A nanobody against a putative secondary thiamine-phosphate synthase

The target is a putative secondary thiamine-phosphate synthase enzyme from Lactobacillales, possibly a single domain of it. Its site combines helices and neighbouring loops, where charged side chains lie beside nonpolar ones.

Target sequence: MELYKQKFEVETLASQVSYHDITAQIRQAVSESEIREGLITVLTAHTTCSIFLEEYAHDKNEEGEDFLQADLNRVLDHIIPPHKASYQYQYPGPKHLEAVRTWSNPQDYLPHDSIEDLFNGDGHLRASLIGNHVAIDLSNGKLGLGKTGYVYFVDFDQTRERKRTYQVTIIGNR

Starting nanobody: QVQLVESGGGLVQPGRSLRLSCAASGYTKEIYYMAWYRQAPGKQRELVASILYVGLTYYADSVKGRFTISRDNGKNTVYLQMNSLKPEDTAVYYCNVNLTNYWGQGTQVTVSS

Here is the predicted structure of the unmutated complex.
Amino acid sequence: MELYKQKFEVETLASQVSYHDITAQIRQAVSESEIREGLITVLTAHTTCSIFLEEYAHDKNEEGEDFLQADLNRVLDHIIPPHKASYQYQYPGPKHLEAVRTWSNPQDYLPHDSIEDLFNGDGHLRASLIGNHVAIDLSNGKLGLGKTGYVYFVDFDQTRERKRTYQVTIIGNR
Amino acid sequence: QVQLVESGGGLVQPGRSLRLSCAASGYTKEIYYMAWYRQAPGKQRELVASILYVGLTYYADSVKGRFTISRDNGKNTVYLQMNSLKPEDTAVYYCNVNLTNYWGQGTQVTVSS
Repeated sequence: MELYKQKFEVETLASQVSYHDITAQIRQAVSESEIREGLITVLTAHTTCSIFLEEYAHDKNEEGEDFLQADLNRVLDHIIPPHKASYQYQYPGPKHLEAVRTWSNPQDYLPHDSIEDLFNGDGHLRASLIGNHVAIDLSNGKLGLGKTGYVYFVDFDQTRERKRTYQVTIIGNR
Repeated sequence: QVQLVESGGGLVQPGRSLRLSCAASGYTKEIYYMAWYRQAPGKQRELVASILYVGLTYYADSVKGRFTISRDNGKNTVYLQMNSLKPEDTAVYYCNVNLTNYWGQGTQVTVSS
């Protein structure tokens, strides 16, 4: 049994939920590992981000959004409304706000000089529902994604642009 | 232009009370977070108490049970009722809004016999 690990970065967007097809990066990691049979895990530790398997939908709306991604955003907006005002969520509370101030500088936690930069409760809750990882079968050097499966990294935090990381871990045999 | 004006400081004997106020002006958006900080000579500025728009509060351990923070959302004003004052409470008191690094001039509180 061999173990291979590789971290990747994704640049994500402010003011919109951004979905990133990371399937090619996972294939690159498999190729570099030389592992052909086993298990692939793809994980993120960012608490407002998720990783999931989904079909490539082909169609895009007038705004250029994939139909399934637009539909997911619409459903999520209905049940977990965008965090725009203080009354929508109990988060962030006073203890959390004091912790944030001790962790960083205003440039980091208020990049737009606005208290709404801290209103990302929707992002946290969405990530909790979707999950932060996938497991993928690896057989004959190929990802077990089925005919139409792709892996997406999503950043549900709309408050700022971020550099995010995810880790590909492969366990198996050559 | 954002302005913070602290008032209500003074010289008092131990065991007495003071009430501080801070008016915030020049804000066009909701003031979610309001807080009192204090800085004694030769020390770092430290949090005393904070209050959110919805009334949730937080207090430093050194002032719990003696100090009460409150706010008037209609006036964008935060208050600090300081009871049972001790010499250790001697400091310049500053208010802060929305966690910015913007600070007013502060108000001096001196507790001495």

Residues are numbered sequentially along each chain, not by an antibody scheme. All structures and binding effects described here are computed rather than measured. Each candidate is made from, and compared with, the best design so far, called the reference.

1. Y58D replaces a CDR2 tyrosine that rests against target P94, K95 and E98. In the prediction, the mutant looks like an improvement, and it becomes the reference. Aspartate gives up E98, still touches P94 and K95, and forms a salt bridge with the lysine. That charge pairing probably explains the gain.

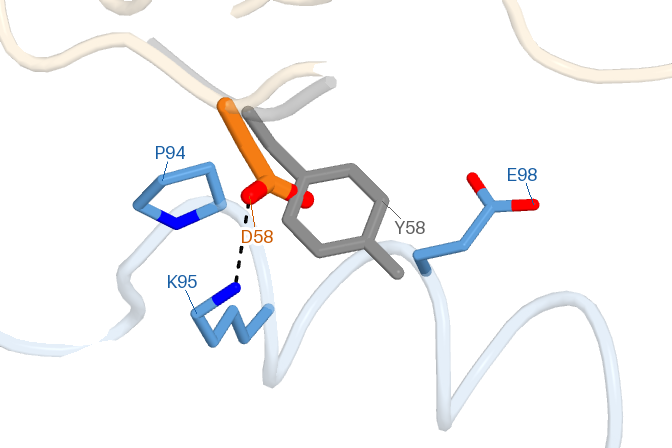
Y58D is shown with the old side chain gray, the new one orange, and target P94, K95 and E98 blue. Here and below, any dashes link polar atoms that lie close in one sampled model; the description keeps to bonds found in a majority of the models.

2. S50I in CDR2 accompanies N96D, N98L and L99V in CDR3. Binder S50 grazes target P94, N96 hydrogen-bonds to target R101, and N98 touches target I115. Binder L99 lies against target L97, R101 and Y109, bonding to the last two through its backbone. The variant's predicted grip is far looser than before. No reliable pose emerges, and no single substitution can be blamed.

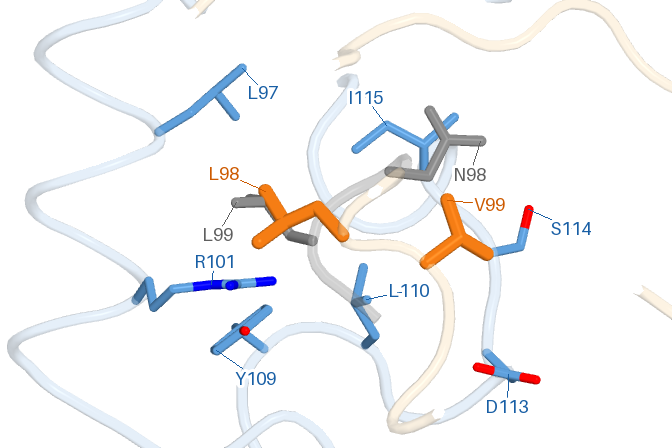
L99V and N98L are overlaid on the reference pose near target L97, R101, Y109 and I115.

3. Y32R changes a CDR1 tyrosine that contacts target S86, P92, L97, I115 and F119 and hydrogen-bonds to the P92 backbone. It would seem that this leaves predicted affinity much lower. The binding geometry is uncertain, but in this sequence a flexible, charged side chain may not make up for the ring's packing.

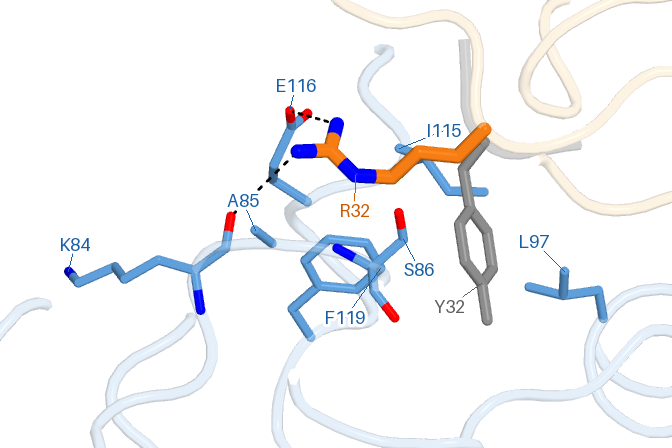
Y32R is shown with target S86, L97, I115 and F119.

4. L52Q, L99I and T100L are combined with the reversion D58Y. Binder L52 covers target G93 and P94, D58 pairs with target K95, and the backbones of L99 and T100 bond to target R101. The mutant looks like a large step backward in the model and has no dependable pose. The reversion undoes an earlier gain, but its share of the loss is unknown.

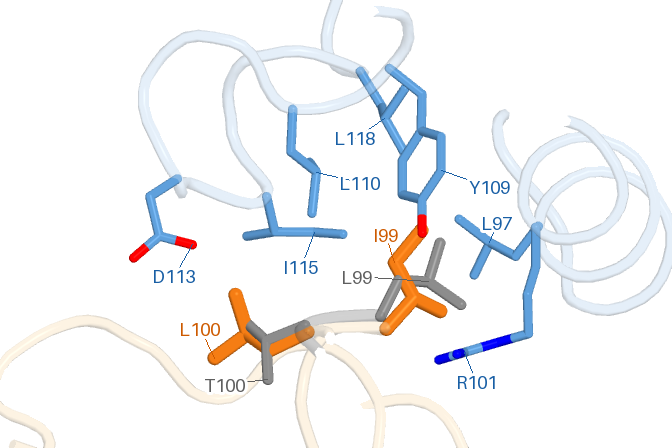
L99I and T100L appear beside target L97, R101 and Y109.

5. T100Y alters a CDR3 residue whose backbone hydrogen-bonds to target R101. The variant's computed grip is much looser, and it cannot be placed with confidence. A backbone bond needs no particular side chain, so the bulky ring may instead disturb the loop shape that presents it.

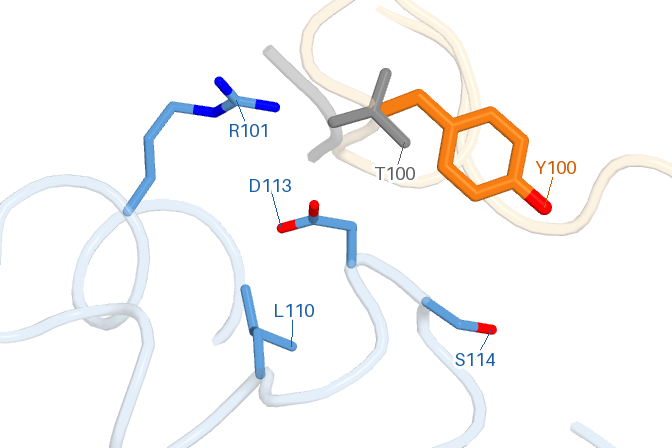
T100Y is drawn with target R101, L110, D113 and S114.

6. Y32R is joined by N96L, L99I and N101S. Binder Y32 sits against the patch around target I115, N96 and L99 engage target R101, and N101 touches target P106. Together they seem to leave predicted affinity far lower, with no trustworthy pose. Leucine cannot make asparagine's side-chain hydrogen bonds, which is one of several possible causes.

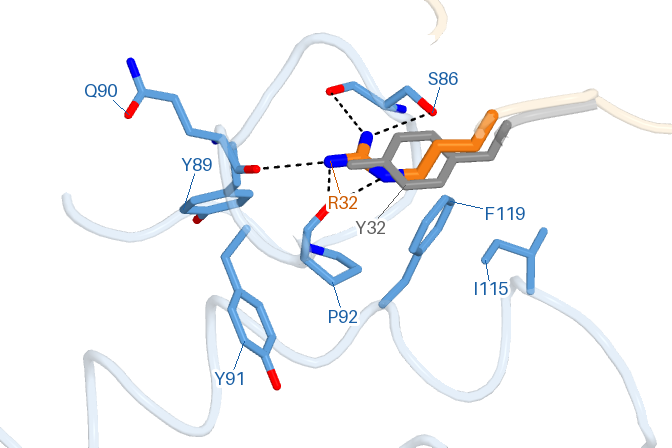
Y32R appears with target S86, Y89, Q90, P92 and F119.

7. S50M lengthens a CDR2 serine that only brushes target P94. In the prediction, the mutant looks like a step backward. Methionine reaches target P94 and E98, but binder D58 loses its contact with P94. The added bulk may crowd a neighbour that is already well placed.

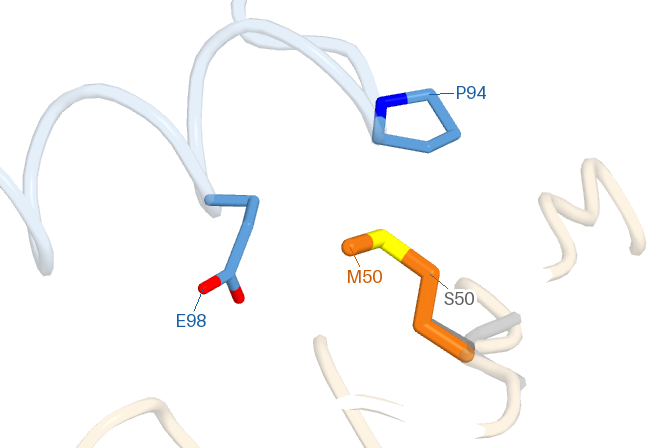
S50M is shown beside target P94 and E98.

8. L99W enlarges the CDR3 leucine nestled among target L97, R101 and Y109. The variant's modelled grip is far looser than before. No pose is firm enough to show why, although the indole is plausibly too large for the space.

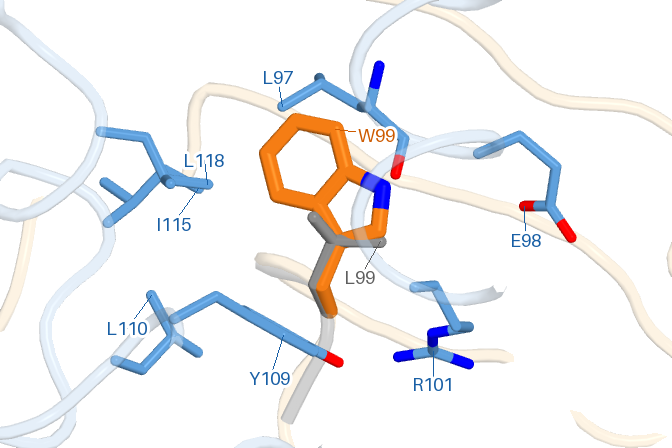
L99W is overlaid on the reference pose among target L97, R101, Y109 and L118.

9. L99M exchanges the same leucine, with the same target partners, for an unbranched side chain of similar size. It would seem that this leaves predicted affinity much lower, again without a reliable pose. Hydrophobicity alone appears insufficient here, and shape or rigidity probably matters too.

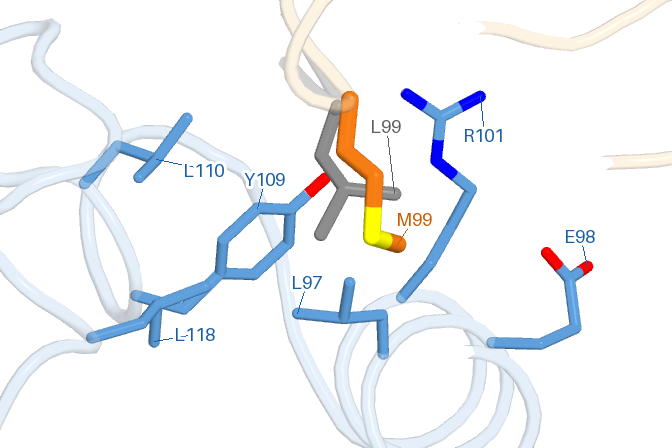
L99M is overlaid on the reference pose near target L97, R101 and Y109.

10. E30D shortens a CDR1 glutamate that hydrogen-bonds to target S86, while L56I reshapes a CDR2 leucine that now only skims target P94. The double mutant looks like a predicted improvement and becomes the reference. Binder D30 scarcely reaches S86, but I56 settles against target Q90 and P94. The added packing may outweigh the lost bond, though neither substitution is tested alone.

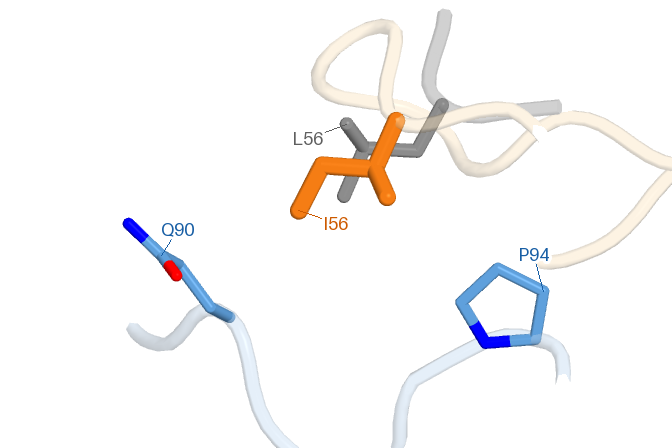
L56I is drawn with target Q90 and P94.

11. Y32S removes the ring that spans target S86, P92, L97, I115 and F119. The variant's grip is predicted to be looser than before. Serine retains only I115, the bond to the P92 backbone disappears, and binder Y53 loses contact with target S86. Serine is probably too short to bridge this patch.

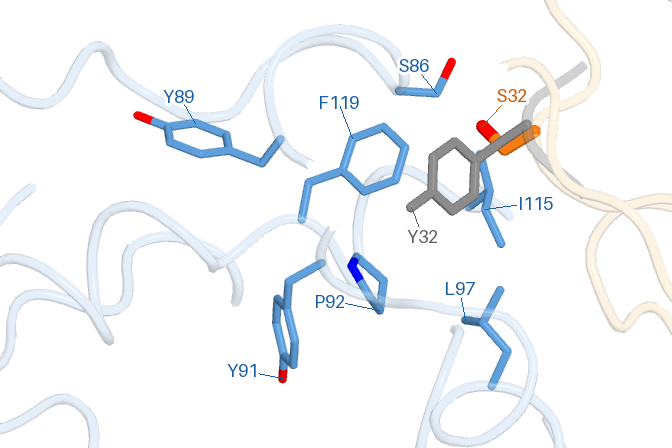
Y32S appears among target S86, P92, L97, I115 and F119.

12. Y32A and L99T change two binder residues that both touch target L97, the first also reaching target F119 and the second target Y109. The pair seems to leave computed affinity far lower. No dependable pose results, but removing nonpolar surface from both loops is a plausible cause.

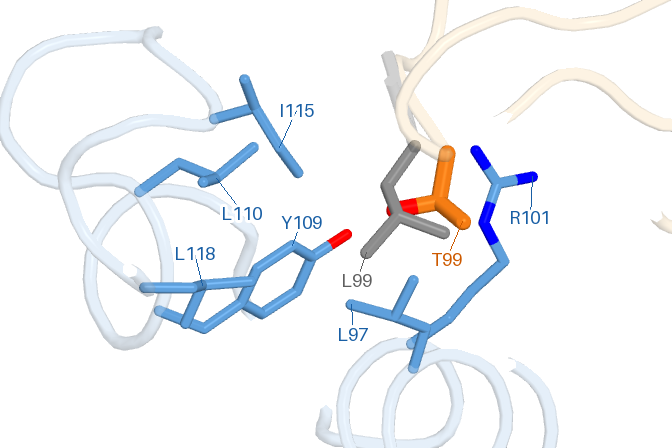
L99T is overlaid on the reference pose beside target L97, R101 and Y109.

13. The reversion D30E comes with S50T, L52V and Y53F. Binder D30 and S50 lightly touch target S86 and P94 respectively, L52 covers target G93 and P94, and Y53 leans on target S86. In the model, the mutant looks like a step backward. E30 regains its bond to S86, T50 meets target E98, and F53 keeps the tyrosine's contact. However, V52 no longer reaches G93, and binder T100 loses its backbone bond to target R101. These losses may outweigh the additions.

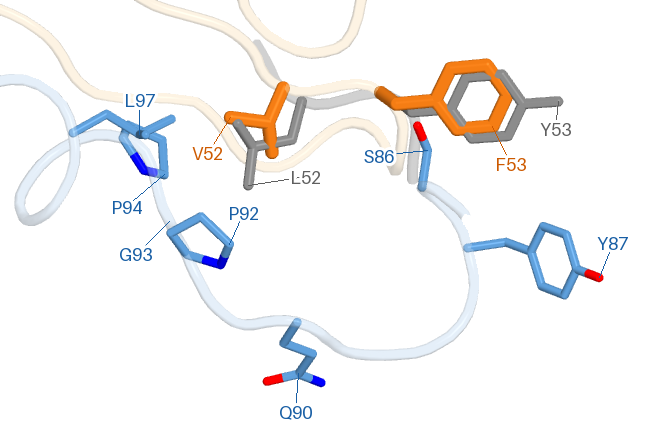
L52V and Y53F are shown with target S86, G93 and P94.

14. D58W replaces the aspartate that touches target P94 and pairs with target K95. The variant's expected grip is looser than before. Tryptophan contacts both residues but cannot form the salt bridge, and binder Y37 loses its hydrogen bond to target E98. As with the original tyrosine, a ring seems to suit this position less well than a small acid.

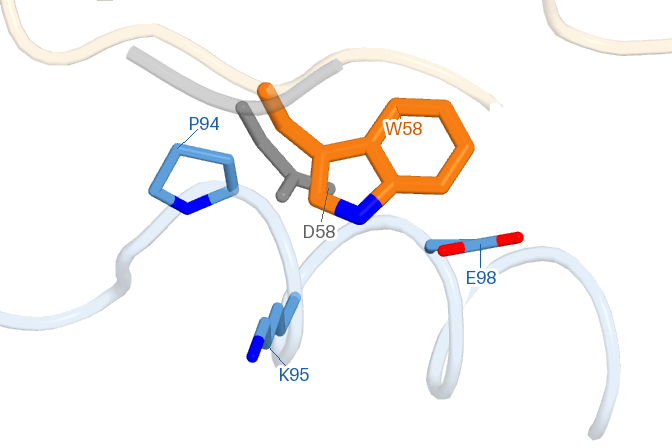
D58W is drawn beside target P94, K95 and E98.

15. T28D, Y32R, V54I and L99V span all three CDRs. Binder T28 has no lasting target contact, Y32 covers the patch around target P92 and I115, V54 touches target Y87, and L99 meets target L97, R101 and Y109. It would seem that the set leaves predicted affinity higher, and it becomes the reference. R32 hydrogen-bonds to the backbone of target S86, Y89, Q90 and P92 while still packing against I115 and F119. I54 adds target Q90, V99 keeps the leucine's packing and restores a backbone bond to target Y109, and D28 makes no steady contact. Elsewhere, binder D30 bonds to target S86 and Y33 gains target P94, although D58 loses its salt bridge. Arginine's hydrogen-bond donors plausibly suit the target loop's carbonyls. Yet Y32R fares badly in candidates 3 and 6, as does the set containing L99V in candidate 2, so the gain probably depends on the surrounding substitutions, perhaps including the inherited D30 and I56.

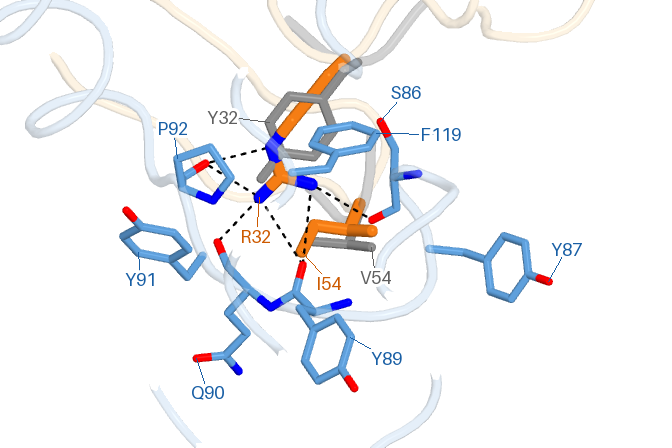
Y32R and V54I appear with target S86, Y87, Y89, Q90 and P92.

Candidate 15 is the best design overall, carrying T28D, E30D, Y32R, V54I, L56I, Y58D and L99V. It is predicted to bind far better than the starting nanobody, with moderate confidence in the modelled interface.

Final nanobody: QVQLVESGGGLVQPGRSLRLSCAASGYDKDIRYMAWYRQAPGKQRELVASILYIGITDYADSVKGRFTISRDNGKNTVYLQMNSLKPEDTAVYYCNVNVTNYWGQGTQVTVSS

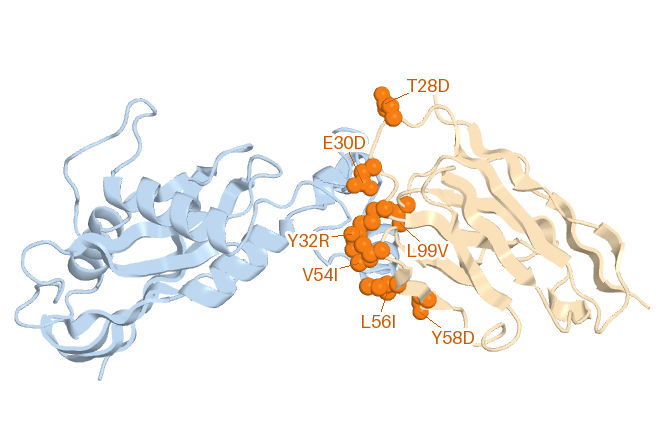
The whole complex shows the target in pale blue and the binder in pale orange, with side chains that differ from the start as orange spheres.

The predictions favor a binder that covers the target's helical surface from P94 to R101 and reaches the loop from S86 to P92. In CDR2, they favor leucine at 52 over target G93 and P94, a small serine at 50, and aspartate rather than an aromatic at 58, beside target K95. Isoleucines at 54 and 56 extend the packing to target Q90, though each is tested only in combination. Binder Y33, Y37 and N96, together with the backbone at 99 and 100, supply hydrogen bonds to target E98 and R101.

Binder position 32 does best with a side chain long enough both to pack and to bond to the target backbone: tyrosine, or arginine in the company it has in the final design. Position 99 suits a branched aliphatic residue: leucine, or valine in that same company. The predictions argue against serine at 32, methionine at 50, tryptophan or methionine at 99, and tyrosine in place of threonine at 100.